A tyrosine on a β-strand sits among the largely nonpolar side chains of this binding site, which belongs to a hybrid sensor histidine kinase/response regulator from Xanthomonadaceae. All structures and outcomes here are computed predictions, not measurements.

The target, possibly one domain of the protein: MPIAVPPFPRATGDAAAAIRARDWRGTVLGEPAQWPVALRCALELMLNSPESMYLVRGPELVFFHNDAYAPILGPRLHGAIGQPLRVLWADA

The starting minibinder, 68 residues long: MIRPYVIDDDSFSLPITGRGDLEDKTAAMRRLLADTPYEIVDVERVPALAGDPDPYDAIFTARRRPAQ

Modelled complex:
């Protein structure tokens, strides 16, 4: 049975799944179909990379990460995708 | 402090964190971009985010090569 081609982002793993599952309506970035091509490309490169990587977007520094970065997040991992960096690191 | 990243029609910025010096991270970014139309146009080493045991991130800016 073939795996269905996932919508954006075209990647496997928990971080990619979190991006697909999040409701982006009403967020500062808007829905993924409206995201700039360069952002979508950068995200897919990051999500398909074995290197520990994150990405931030815009003046709010909306946060994305890949699975190799997840251990560094520790307790922050839950719900990290799509949060402003200042919120995610508020306890630091 | 994280600064705004460049993302426009032709370019983006991507950090690589974790173990390895700048040379190791540059080699990793080159491998990531190898089959893409993007090439590295800038790199900057910055302090890693709090909680990261490694002290520095390498932030790469990549730009799409011009059409032939």
């Amino acid at each position: 049975m073939p795996i269905a081609v996932p919508p954006f982002p075209r990647a496997t793993g928990d971080a990619a799944a979190a991006i697909r599952a999040r409701d982006w309506r009403g967020t500062v970035l808007g829905e993924p179909a409206q995201w700039p091509v360069a952002l979508r490309c950068a995200l897919e490169l990051m999500l398909n990379s074995p290197e520990s990587m994150y990405l931030v977007r815009g003046p709010e520094l909306v946060f994305f990460h890949n699975d190799a970065y997840a251990p560094i997040l520790g307790p922050r991992l839950h719900g990290a995708i799509g949060q402003p960096l200042r919120v995610l690191w508020a306890d630091a | 402090m994280i600064r705004p990243y460049v993302i426009d029609d032709d370019s983006f910025s991507l950090p690589i964190t974790g173990r390895g010096d700048l040379e190791d991270k540059t080699a990793a970014m080159r491998r990531l971009l190898a089959d893409t139309p993007y090439e590295i146009v800038d790199v900057e080493r910055v302090p890693a985010l709090a909680g990261d045991p490694d002290p520095y991130d390498a932030i790469f800016t990549a730009r799409r090569r011009p059409a032939q």

The binder's first strand lies along target residues 52 to 55, with its helix and loops touching the surface on either side. Each mutant is made from the working design, the best binder so far.

Is predicted binding lower or higher after P15V, L49A and A50S?

Higher, and this mutant becomes the working design. In the binder's first strand, V15 keeps the proline's contact with target Y54 and adds a backbone hydrogen bond to it, plausibly because valine has the amide hydrogen that proline lacks. In a loop, A49 gives up target L85 and W89, while S50 touches W89 without the former backbone bond. Better strand pairing may outweigh these losses, though no mutation is tested alone.

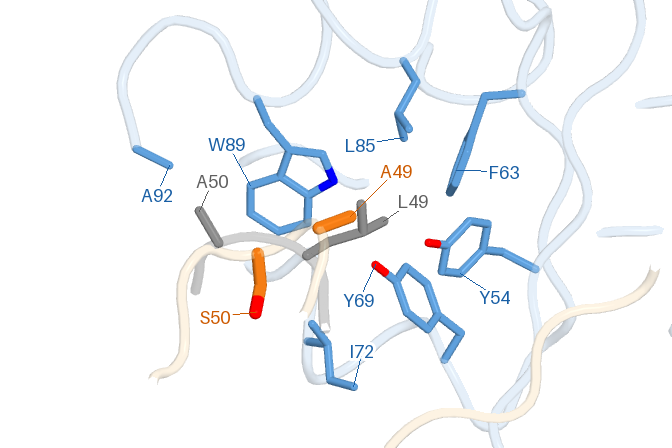
L49A and A50S near target Y54, L85 and W89, with old side chains gray, new ones orange and target residues blue. These views use one predicted model apiece and draw its polar contacts as dashes; the text counts only contacts that most of the models share.

Do R31W and A49V reduce the binder's modelled hold on the target?

No, the hold is about the same, so the working design stands. In the helix, R31 only grazes target E51, and tryptophan finds no lasting partner. V49 reaches beyond target Y54 to L85 and W89, but the added contact brings no evident benefit.

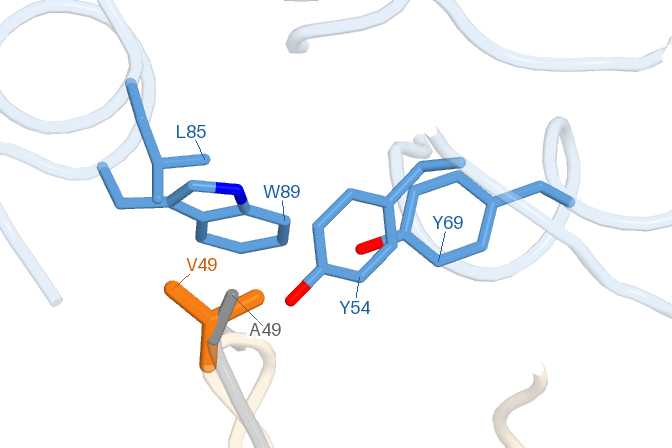
A49V beside target Y54, Y69, L85 and W89.

What's the likely effect of I7D and S13V?

A predicted gain in binding, and both are kept. Loop residue I7 has by now lost steady contact, whereas D7 hydrogen-bonds through its backbone to target R57. In the strand, S13 skims target L55, while valine, a good strand former, settles against target V56. Binder R3 also gains a hydrogen bond to target Y54, although binder T17 loses some bonding to target S52. Either mutation could be responsible.

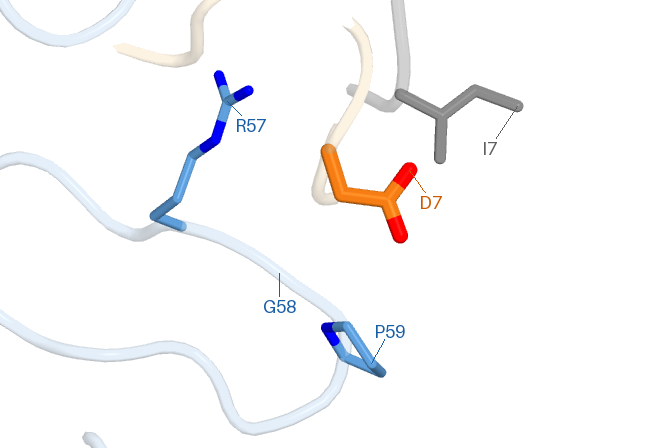
I7D beside target R57, G58 and P59.

Is computed binding lower or higher after R3E and L14R?

Much lower, and the mutant is dropped. Strand residue L14 lies among target A42, M46, M53 and L55. Arginine bonds to the backbone of A42 but loses M46 and L55, and its charge probably suits this oily patch poorly. In the binder's opening loop, E3 loses the hydrogen bond to target Y54 and V6 loses its backbone bond to target G58, so the blame may be shared.

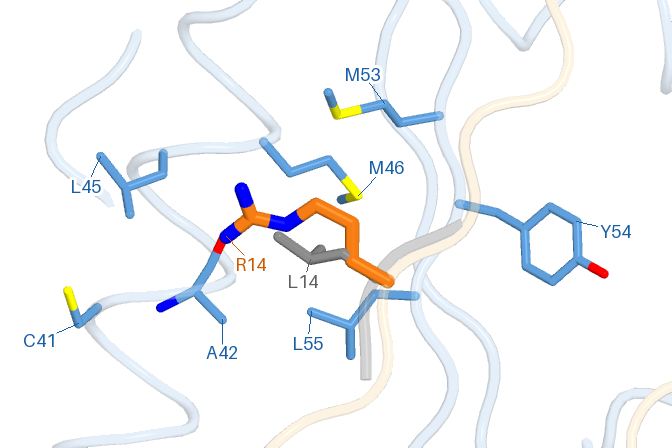
L14R among target A42, M46, M53 and L55.

Do I2A and P55L weaken the predicted hold?

No, it becomes firmer, and both join the working design. Binder position 2 has no stable contact before or after. At loop position 55, leucine reaches target I72, which proline did not. That nonpolar contact may help, but so may freeing the backbone from proline or shortening residue 2.

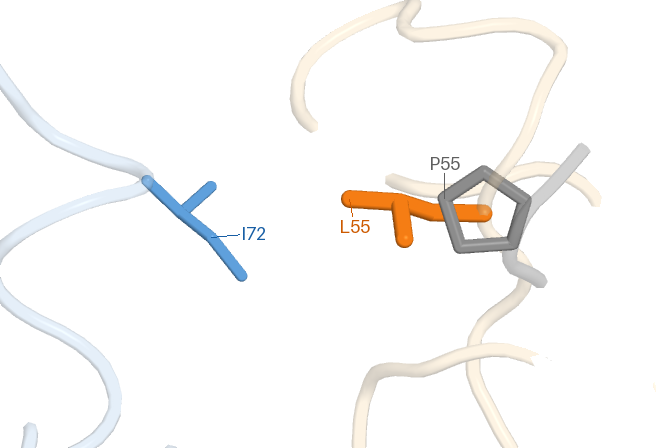
P55L beside target I72.

What's the expected effect of D10N, L32F and L55Q?

Likely no real change, and none is kept. Loop position 10 brushes target A38 either way. In the helix, F32 retains target M53 and trades L45 for S49, P50 and E51. Q55 nearly lets go of target I72, suggesting that this contact is dispensable.

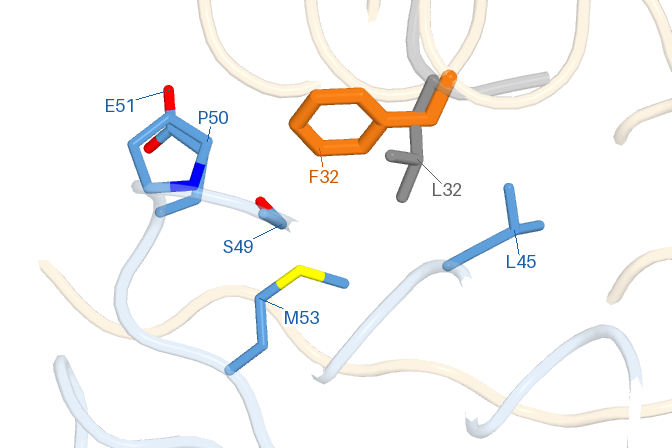
L32F near target L45, S49, P50, E51 and M53.

Is modelled binding lower or higher after F12W and A49L?

Neither; it is essentially the same, and the working design stays. In the strand, W12 covers target A38 and A42 just as phenylalanine does. Binder A49 now touches target W89, and leucine adds Y54 and L85. Again, extra bulk in this loop seems to earn nothing.

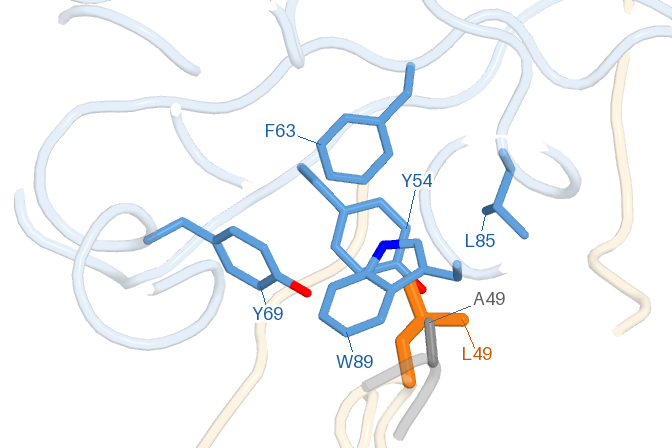
A49L among target Y54, L85 and W89.

Do L32F and D57Q loosen the computed grip?

Yes, greatly, and both are discarded. D57, in the binder's third strand, rests against target Y54 and hydrogen-bonds to it, while glutamine hardly reaches it. F32 now meets target E44 and L45, leaving M53, and binder R3 also loses its bond to target Y54. Since an earlier mutant tolerates L32F, D57Q is the likelier cause, although the phenylalanine sits differently here.

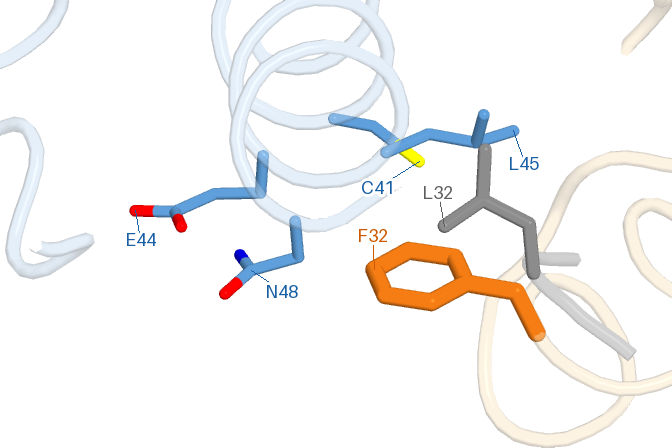
L32F near target E44 and L45, with the old binder laid onto the new pose.

What's the likely effect of R3I, Y5V and A67P?

No real change is predicted, so they are left behind. In the opening loop, I3 touches target Y54 and L61, but lacks arginine's hydrogen bond and its contact with L85. V5 keeps target G58 and P59 while losing L61. Binder position 67 stays off the interface. The hydrogen bond from R3 therefore appears replaceable.

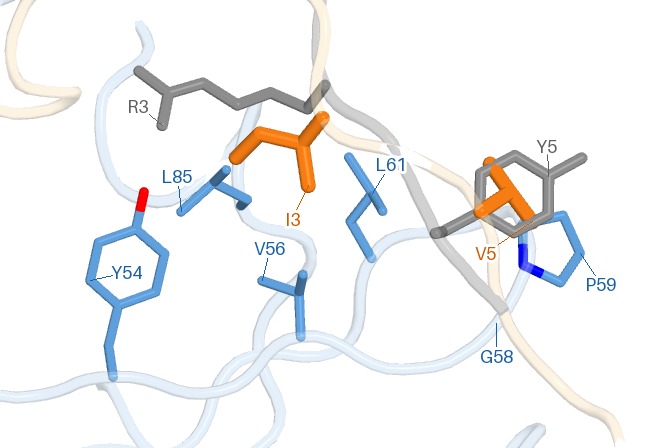
R3I and Y5V near target Y54, G58, P59 and L61.

Is predicted binding lower or higher after R3F and I16Y?

About the same, and neither is adopted. F3 replaces arginine's hydrogen bond with nonpolar contact across target Y54, V56, L61 and L85, perhaps an even trade. In the strand, Y16 meets the same target residues as isoleucine, E51 and M53.

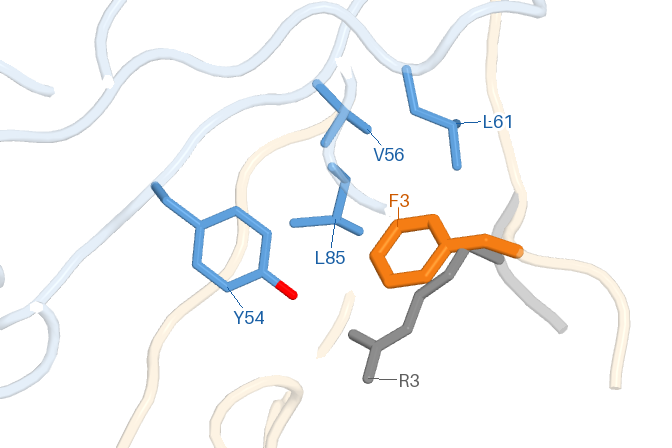
R3F among target Y54, V56, L61 and L85.

Do Y5V and S50P reduce the expected hold?

Yes, and the mutant is set aside. V5 keeps only target L61, losing G58 and P59, and binder V6 loses its backbone bond to G58. Unlike serine, P50 makes no lasting contact with target W89. Y5V is tolerated in other company, which casts suspicion on the rigid proline, but both loops are disturbed.

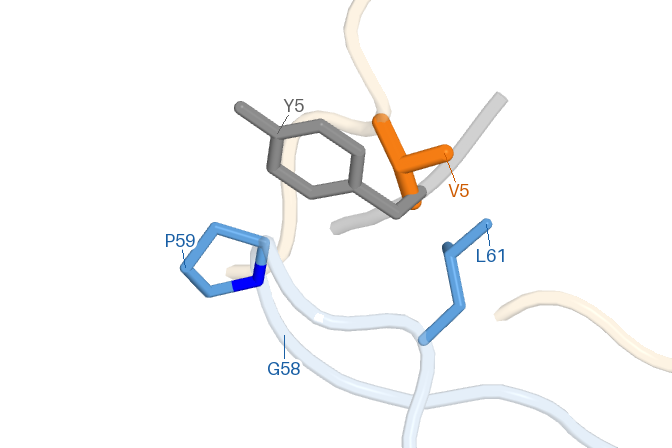
Y5V beside target G58, P59 and L61.

What's the likely effect of M1Q, V13I and D57K?

A large predicted loss, so none is kept. Binder residue 1 remains out of contact, and I13 only skims target V56, where valine sits snugly. K57 still lies against target Y54 but no longer hydrogen-bonds to it. Together with the D57Q mutant, this suggests that the short aspartate is well placed to accept a bond from the tyrosine, though neither mutant isolates it.

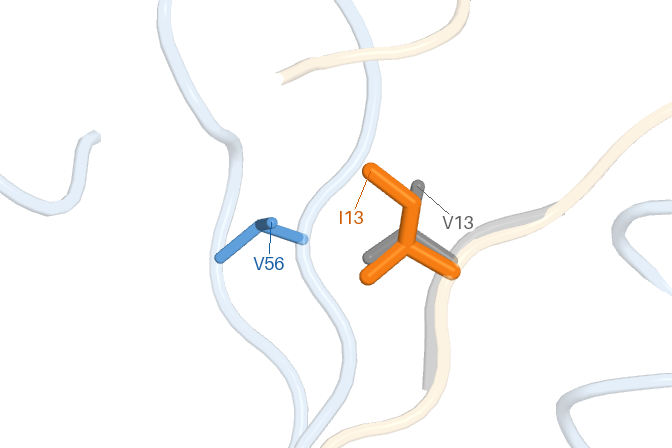
V13I beside target V56.

Is computed binding lower or higher after L14V and L55A?

Neither, and the working design is unchanged. V14 keeps target M53 and L55 but falls short of A42 and M46, while binder A55 releases target I72. Neither leucine seems essential, so the earlier gain with I2A and P55L is hard to explain by the I72 contact alone.

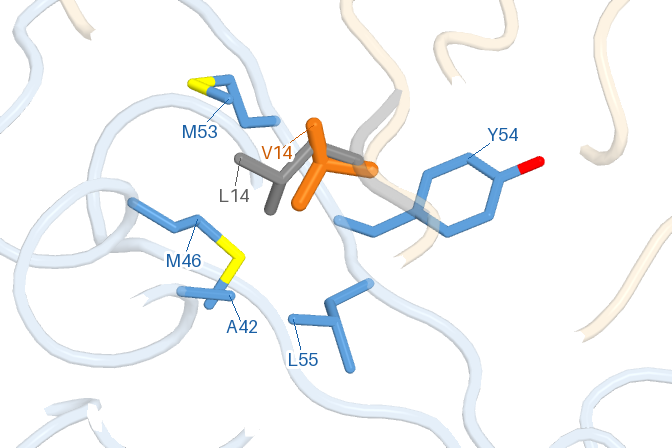
L14V among target A42, M46, M53 and L55.

Do Y5R and M29R weaken the modelled hold?

Yes, and both are dropped. In the helix, M29 grazes target M53, whereas arginine forms a salt bridge with target E51. R5, however, loses the tyrosine's seat on target G58, P59 and L61, and the backbone bond from binder V6 to G58 goes too. The rearranged loop probably costs more than the salt bridge returns.

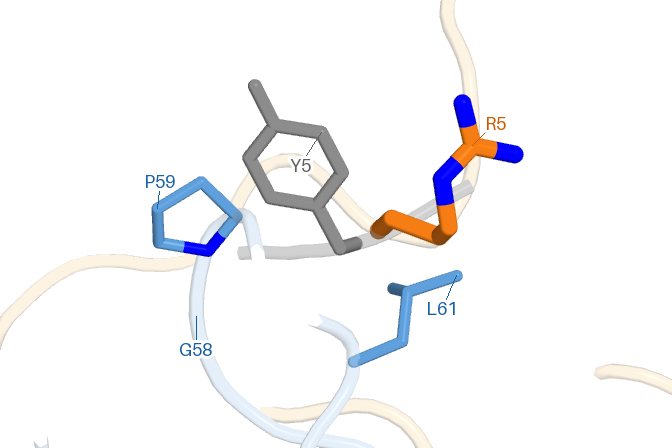
Y5R near target G58, P59 and L61.

What's the expected effect of L14I, T17E and S50P?

Likely a loss in binding, and none carries forward. I14 keeps the leucine's partners except target M46. Further along the strand, E17 preserves threonine's backbone bond to target S52 and adds a side-chain bond. P50 again parts from target W89, making it a recurring suspect, though an unproven one.

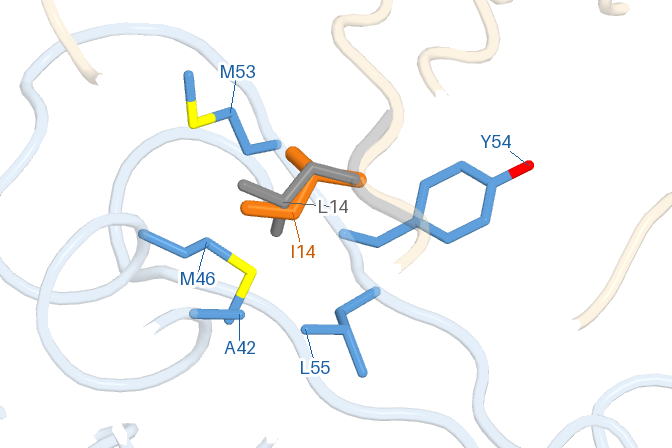
L14I among target A42, M46, M53 and L55.

Is predicted binding lower or higher after P4L and R64W?

Far lower, so the working design stands. L4 presses on target V56 and L61, which proline only brushes, while position 64 in the third strand stays clear of the target. Yet binder R3 loses target Y54 and L61, and binder V6 loses its bond to target G58. The proline may hold this loop in a shape that serves its neighbours.

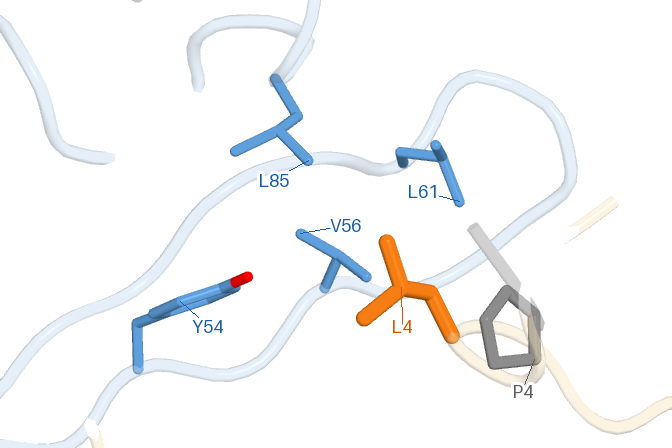
P4L near target Y54, V56, L61 and L85.

Do L14A and L55I reduce the computed hold?

No, it is essentially unaffected, and neither is kept. A14 loses target A42 and M46 and only grazes the target strand, while I55 meets target I72 as leucine does. The contacts do not explain why so much lost packing costs so little.

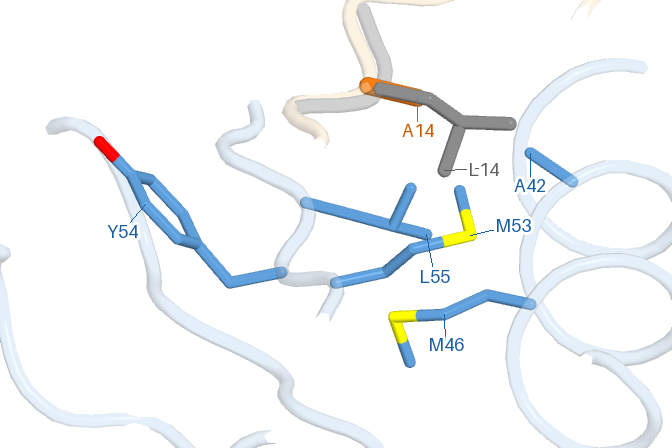
L14A near target A42, M46, M53, Y54 and L55.

Which design comes out best overall?

The one carrying I2A, I7D, S13V, P15V, L49A, A50S and P55L. It is predicted to bind far better than the start, with a confidently modelled interface.

Its sequence: MARPYVDDDDSFVLVITGRGDLEDKTAAMRRLLADTPYEIVDVERVPAASGDPDLYDAIFTARRRPAQ

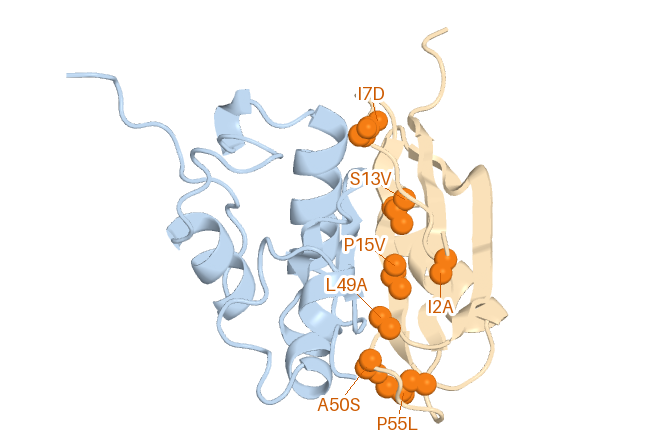
The final complex, with the target pale blue, the binder pale orange and side chains that differ from the start as orange spheres.

What does this target want from a binder?

The predictions favor a strand that pairs with the target's own, with V15 bonded to target Y54, T17 to target S52, and V13 against target V56. They favor aspartate at binder position 57 as a partner for Y54. They also favor an opening loop whose backbone meets target R57 and G58, apparently supported by binder P4 and Y5: every mutant that loses the bond between binder V6 and target G58 fares worse.

Nonpolar residues at binder positions 12, 14 and 32 cover the target helix from A38 to M46, with some latitude in size. Position 3 accepts arginine, isoleucine or phenylalanine, position 49 can stay small, and position 55 accepts varied replacements for proline. The mutations to avoid, each judged only alongside others, are glutamate at 3, leucine at 4, arginine at 5 or 14, proline at 50, and glutamine or lysine at 57.